Researcher: The target is a Streptococcus nucleotidyltransferase domain protein: MVYTIDQIKEKIVPIAKQYDLSKIYLFGSYARGEADEKSDVDIALELEDDSIYFDVYGRLLTIFDGNIDILLVSDLLSPKTNIGKLVKKNFLNDREVIYEKSIS

The starting binder is an antibody Fv: VH: EVQLVQSGAEVKKPGSSVKVSCKASGGTSDDNDFSWVRQAPGQGLEWMGGIVGSYDVTNYAQKFQGRVTITADESTSTAYMELSSLRSEDTAVYYCARAKLVSQTLIPESWGQGTLVTVSS VL: NFMLTQPHSVSESPGKTVTISCTRSSGRIIGPALYWYQQRPGSAPTTVIYRYNMRPSGVPDRFSGSIDSSSNSASLTISGLKTEDEADYYCQSADPLKGVNVFGGGTKLTVL

Predicted starting complex, target first:
Amino acid sequence: MVYTIDQIKEKIVPIAKQYDLSKIYLFGSYARGEADEKSDVDIALELEDDSIYFDVYGRLLTIFDGNIDILLVSDLLSPKTNIGKLVKKNFLNDREVIYEKSIS
Amino acid sequence: EVQLVQSGAEVKKPGSSVKVSCKASGGTSDDNDFSWVRQAPGQGLEWMGGIVGSYDVTNYAQKFQGRVTITADESTSTAYMELSSLRSEDTAVYYCARAKLVSQTLIPESWGQGTLVTVSS
Amino acid sequence: NFMLTQPHSVSESPGKTVTISCTRSSGRIIGPALYWYQQRPGSAPTTVIYRYNMRPSGVPDRFSGSIDSSSNSASLTISGLKTEDEADYYCQSADPLKGVNVFGGGTKLTVL
């Protein structure tokens, strides 16, 4: 199944509100409009409190039937490897905000 | 639908190097990411490293850092793994795998048939 | 680095159900990076579960996977066991910060 960006938002927003998340980015093939049936939804979370990360991860894995990869923005911006640096570069080029608390 | 065919078995002396090839066929344009995994006789699977072939970006397991070089040729859909300074403990079957980039790592998904490398004096 | 611990061996009779565990020693088990491989004697591994609970085309639906976050573990469950299921089974997970994959030690399944 290939999700639309609106479908992704509909699935994510209730979780973001439940856990009081500050900002969620979409990146990768979905953000570029290049997703296919094999693509994961790639999202990055801004978290002030990393303790909730794994709970949020588990909830979203269930909602997306495992077809989602969830990273922390803090980890993405501080890569330790050349592959990590590549992913950071692509994230910064591709990212699109799909949720933000208290925009106004 | 992606098939991976590896080069044939090799017998090597300690101190030498081996280069194993892995040709992918029947895949799509995203078939240039690879992982390499080895298995010593009677032992489990051990990840060695991988490559994001389109960008020529590699990552290696610490155990092999400095001895392993992984490359890919996008024009021929072929990956290579070269292991240097061979010793008897390097006797193993070496597998290539078509990889998926997940959580900043290259996860094996489709496996080649394996290449036996025997290191003996 | 973390370790993935699997039982060394499990056995069960044809037609029954077996569950193989895979427990991660540190850091959280990451579902999209959690794969299970089957390796029959003398053969290359094949993927039987990807993304912790998904089956590739051609893998029977009697193979299933799950994650238990409270125990930081994954499980491979094989129902309706057949003699052809006799093989070694490996779990695999990832460390995204180090960009490496880790395999479990493997479990030998015997179908008696």

How does it sit?

Modeller: Binder residues carry H: or L: for heavy or light chain, target residues have no prefix, and numbering is sequential along each chain. CDR-H2 covers the helical residues I83 and L86, while CDR-H3 reaches D69, L71 and V87. CDR-L1 lies along F54, Y57 and L61, and L:R51 forms a salt bridge with D40. Every structure and outcome here reflects a prediction model's view of the interface rather than a measurement.

Researcher: With that as the reference, what does H:L101V + H:S103K do?

Modeller: This mutant is less likely to bind, by the model. In CDR-H3, lysine trades serine's side-chain hydrogen bond to D69 for bonds to Y53 and the I70 backbone, while H:101 stays peripheral. The pose shifts and CDR-L1 loses packing on Y57 and L61, which may outweigh those additions.

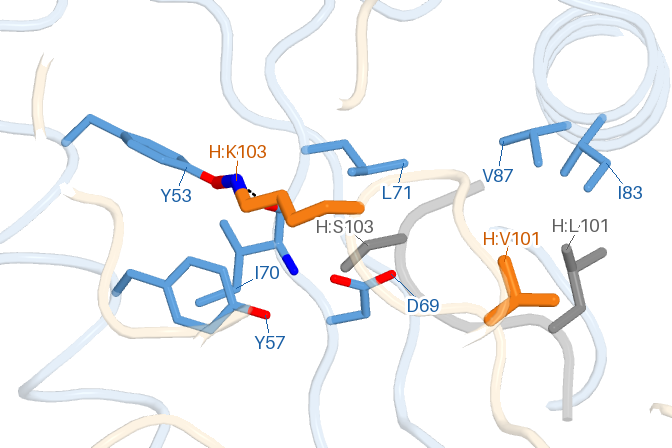
H:L101V + H:S103K near Y53, D69 and I70, with old side chains gray, new ones orange and target residues blue. In every panel, a dashed line is a polar contact in that particular model; the text follows the consensus of the predictions, so the two can differ.

Researcher: And L:I30L?

Modeller: The prediction is about the same. This CDR-L1 side chain moves from Y57 to F54, apparently exchanging one aromatic neighbour for a comparable one. The reference stays.

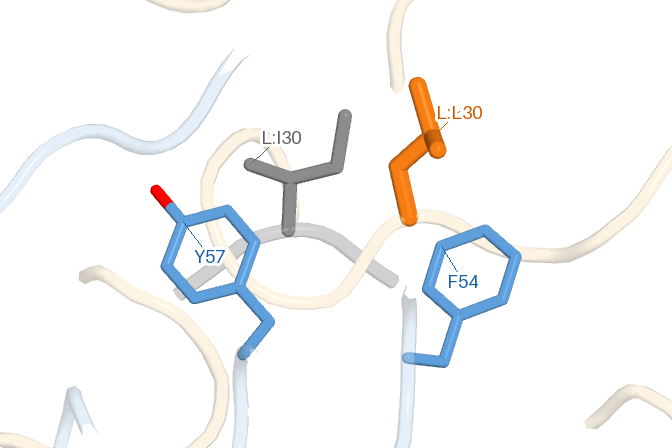
L:I30L beside F54 and Y57.

Researcher: What about L:P32N + L:A33Y + L:K98D?

Modeller: That is a predicted gain and becomes the reference. In CDR-L1, asparagine keeps proline's packing and adds hydrogen bonds to Y57 and the I68 backbone. L:Y33 only grazes the target, as does L:98 with either charge. Elsewhere, H:Q104 gains a bond to T81 but leaves V87. The new polar contacts may help, though no substitution is isolated.

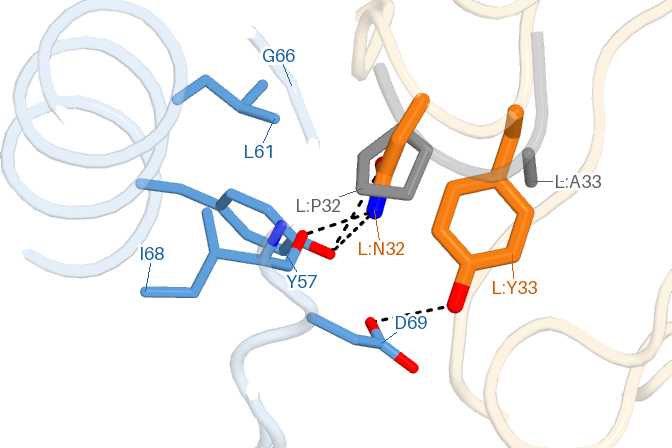
L:P32N + L:A33Y with Y57, L61 and I68.

Researcher: How does L:M54K + L:P96Y fare?

Modeller: It is predicted to stabilize the complex, and both substitutions carry forward. In CDR-L2, methionine has no lasting contact, whereas lysine pairs with the acidic loop residue D65 and bonds to its backbone. In CDR-L3, tyrosine reaches beyond proline to hydrogen-bond with D75. L:Y33 also settles against L61 and the I68 backbone, although L:N32 loses its Y57 bond. Either substitution could be responsible.

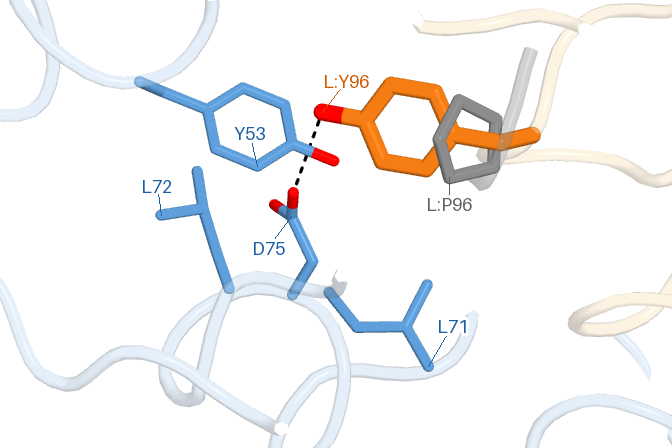
L:P96Y among Y53, L71, L72 and D75.

Researcher: What happens with H:Y55D?

Modeller: Predicted binding hardly changes. Aspartate rests against L86 as tyrosine does, suggesting that this CDR-H2 contact needs no aromatic ring.

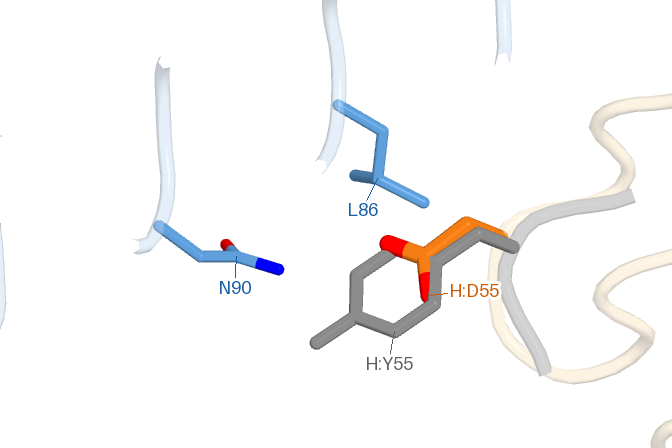
H:Y55D beside L86 and N90.

Researcher: And H:N59Y + L:Y96R?

Modeller: The pair gives a predicted loss. Tyrosine in CDR-H2 adds T81 to the I83 contact, and arginine replaces the D75 hydrogen bond with a salt bridge while engaging Y53. H:Q104 comes off I83, but the contacts do not readily explain the result.

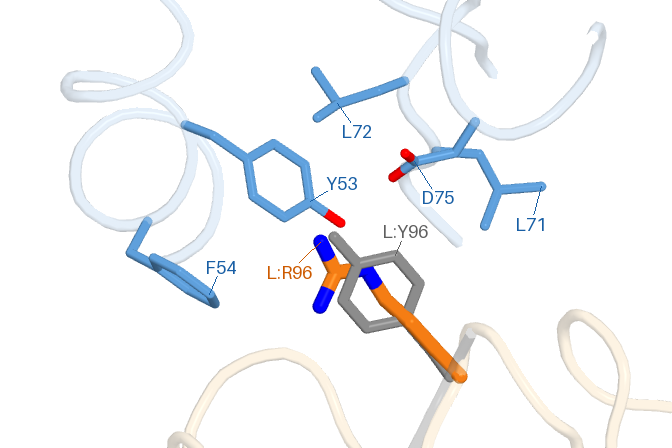
L:Y96R with Y53 and D75.

Researcher: What of H:V52I + L:L97T + L:D98K?

Modeller: The model finds it level with the reference. Isoleucine preserves the hydrophobic contact with I83 and L86, threonine stays against D75, and L:98 still only brushes T81. Restoring lysine there without evident cost suggests that the earlier aspartate contributes little.

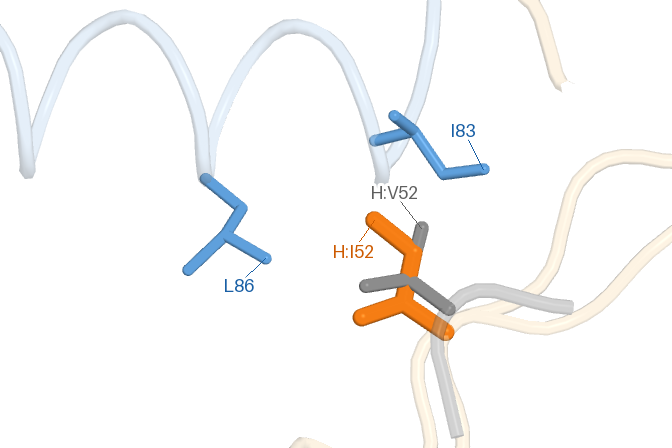
H:V52I beside I83 and L86.

Researcher: And L:Y52F?

Modeller: It is about as likely to bind, by the model. Either ring at this CDR-L2 position lies against L61, so the hydroxyl seems dispensable.

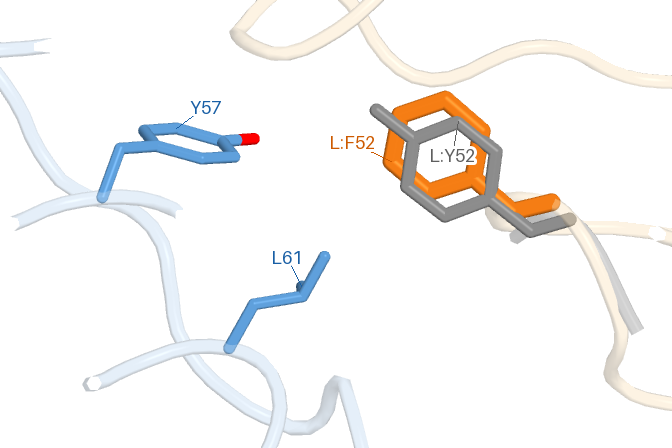
L:Y52F near Y57 and L61.

Researcher: What does H:Q104N do?

Modeller: There is no clear predicted change. The shorter amide in CDR-H3 gives up the T81 hydrogen bond and close packing on I83 and G84. Glutamine's contacts may therefore be worth little, though it stays in the reference.

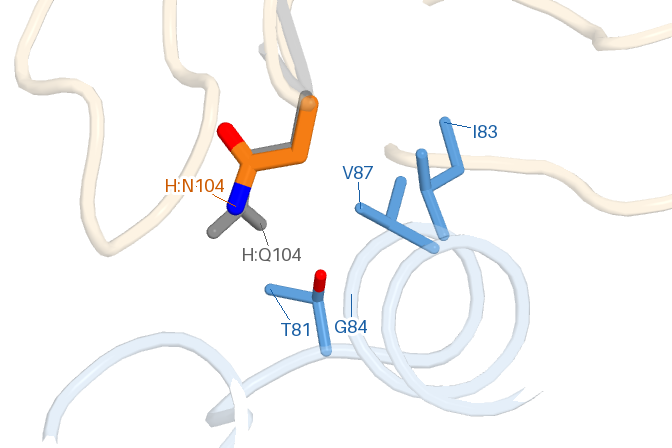
H:Q104N among T81, I83, G84 and V87.

Researcher: How about H:N59D + L:Y96N?

Modeller: The prediction comes out even. Aspartate adds hydrogen bonds to the backbone of N82 and I83, a natural fit for a carboxylate at the start of a helix. The short L:N96 loses D75 altogether, so the two effects may cancel.

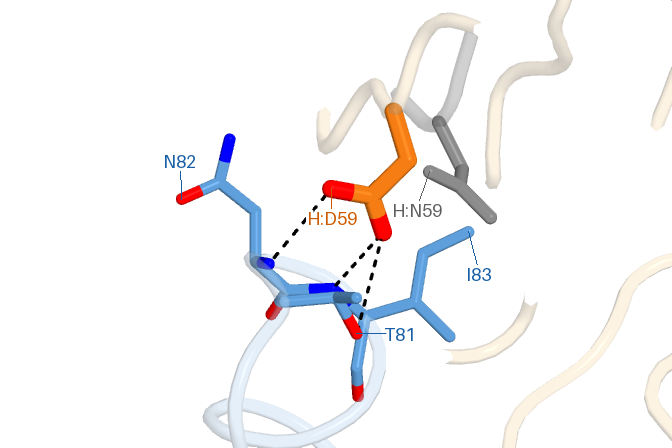
H:N59D with T81, N82 and I83.

Researcher: And H:S103Q + L:R28F?

Modeller: Modelled stability stays similar. Where serine is only loosely engaged, glutamine bonds to Y57 and the I70 backbone, but neighbouring H:Q104 loses its packing, perhaps offsetting that. Phenylalanine in CDR-L1 simply takes over arginine's contact with F54.

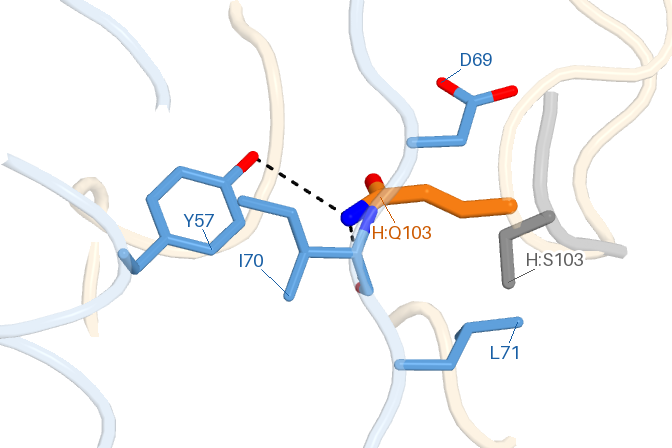
H:S103Q near Y57, D69, I70 and L71.

Researcher: What comes of H:T58P + L:R28N?

Modeller: Neither a gain nor a loss is predicted. H:58 remains at the fringe of N82 and I83, and asparagine still meets F54, so L:28 appears tolerant of quite different chemistry.

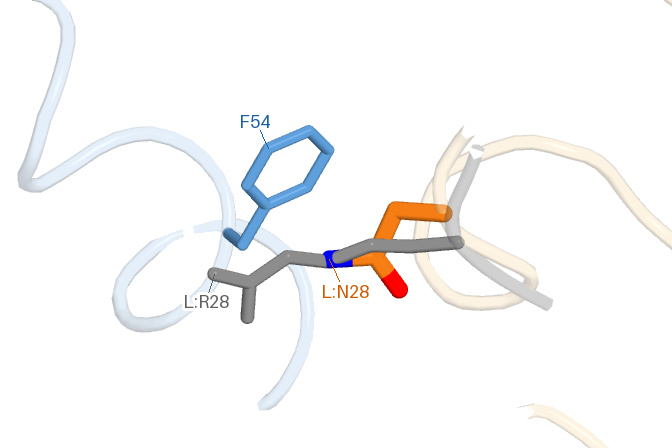
L:R28N beside F54.

Researcher: And H:V57Y + H:S103K?

Modeller: This mutant is predicted to destabilize the complex. Tyrosine extends valine's contacts to L86, and lysine reaches Y57 and L71. However, H:V52 loses L86, while H:N59 and H:L106 lose I83, suggesting that added bulk disturbs the fit on that helix. Both mutants containing H:S103K fare worse, but neither isolates it.

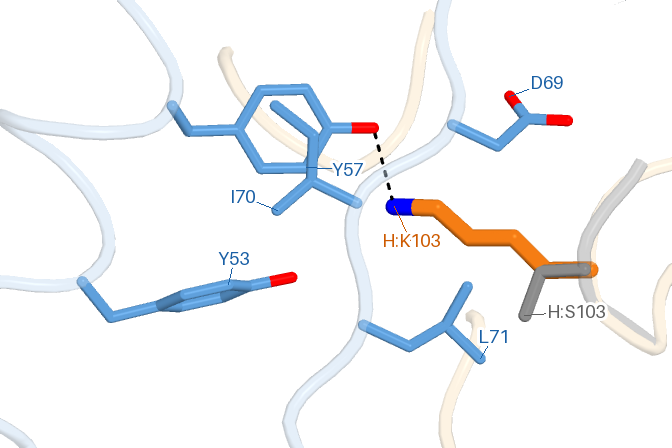
H:S103K with Y53, Y57 and L71.

Researcher: What about L:R28L + L:I30L + L:Y33N?

Modeller: Predicted binding holds steady. The leucines cover F54 and Y57, while asparagine gives up tyrosine's L61 packing and its bonds to the G66 and I68 backbone. New contacts from H:S103 to D69 and L71, and from L:Y52 to Y57, may compensate.

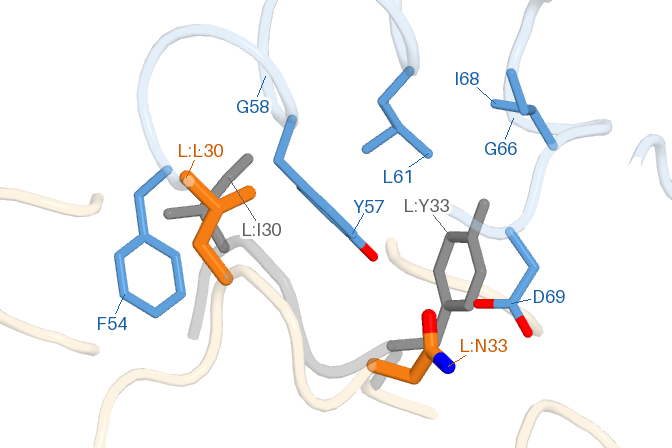
L:I30L + L:Y33N among F54, Y57, L61, G66 and I68.

Researcher: And H:Q104M?

Modeller: By the model, this mutant is more likely to bind, and it becomes the reference. Methionine gives up the T81 bond and I83 contact, keeps G84 and reaches L76 and V87. A flexible, nonpolar side chain probably suits these hydrophobic neighbours better than either amide. H:S103 and L:Y96 also close onto L71, and L:Y96 bonds to the L72 backbone.

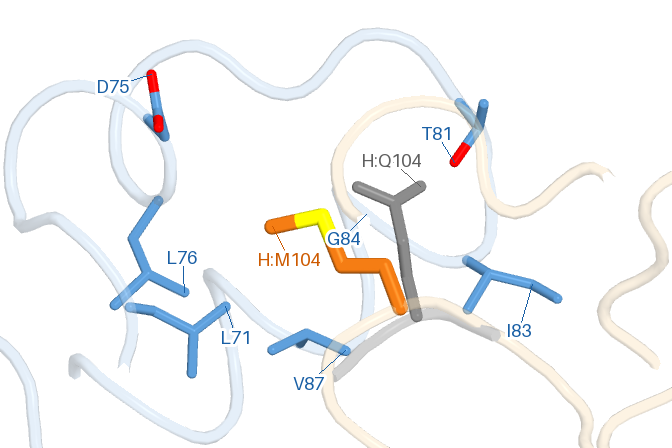
H:Q104M with L76, T81, G84 and V87.

Researcher: How does H:Y55E + H:L106Y + L:Y33L fare?

Modeller: It brings a large predicted loss. Glutamate keeps the L86 contact, but H:106 in CDR-H3 loses I83, and leucine at L:33 retains neither the L61 packing nor the backbone bonds. The pose shifts, and H:M104 leaves L76. Since acidic H:D55 and small L:N33 are tolerated in earlier mutants, the bulky H:Y106 is a plausible cause, though the combination may matter.

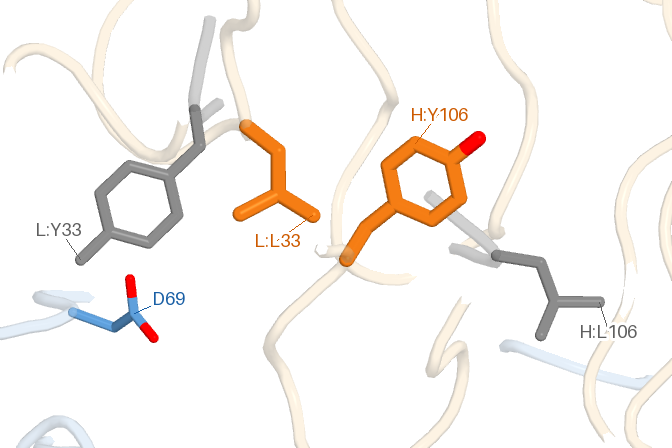
L:Y33L + H:L106Y with D69, the old binder laid onto the new pose.

Researcher: Which design is best overall?

Modeller: The one carrying H:Q104M + L:P32N + L:A33Y + L:M54K + L:P96Y + L:K98D. The model is confident in its interface and finds it far more likely to bind than the start.

Its sequence is: VH: EVQLVQSGAEVKKPGSSVKVSCKASGGTSDDNDFSWVRQAPGQGLEWMGGIVGSYDVTNYAQKFQGRVTITADESTSTAYMELSSLRSEDTAVYYCARAKLVSMTLIPESWGQGTLVTVSS VL: NFMLTQPHSVSESPGKTVTISCTRSSGRIIGNYLYWYQQRPGSAPTTVIYRYNKRPSGVPDRFSGSIDSSSNSASLTISGLKTEDEADYYCQSADYLDGVNVFGGGTKLTVL

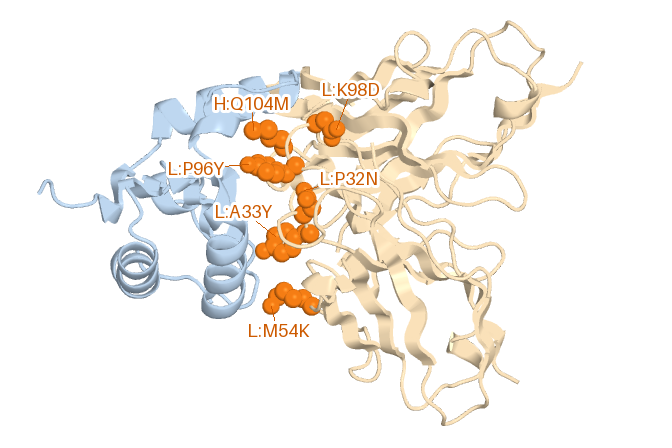
The whole final complex, with the target pale blue, the binder pale orange and side chains that differ from the start as orange spheres.

Researcher: So what does this target want from a binder?

Modeller: The predictions favor nonpolar packing bordered by polar contacts. The clearest preference is for methionine at H:104, against L76 and V87, with aliphatic H:V52, H:V57 and H:L106 covering I83. On the light chain they favor positive charges at L:51 and L:54, facing D40 and D65, and tyrosines at L:33 and L:96 that both pack and bond to the target's backbone. Those light-chain substitutions arrive in groups, so individual credit is uncertain, and each tyrosine can give way to asparagine in mutants that gain contacts elsewhere.

H:55, L:28 and L:98 look permissive. The predictions disfavor combinations placing lysine at H:103, arginine at L:96 or tyrosine at H:57 or H:59, and above all the one with tyrosine at H:106 and leucine at L:33. Extra contacts from a larger side chain seem of little use when its neighbours lose their fit.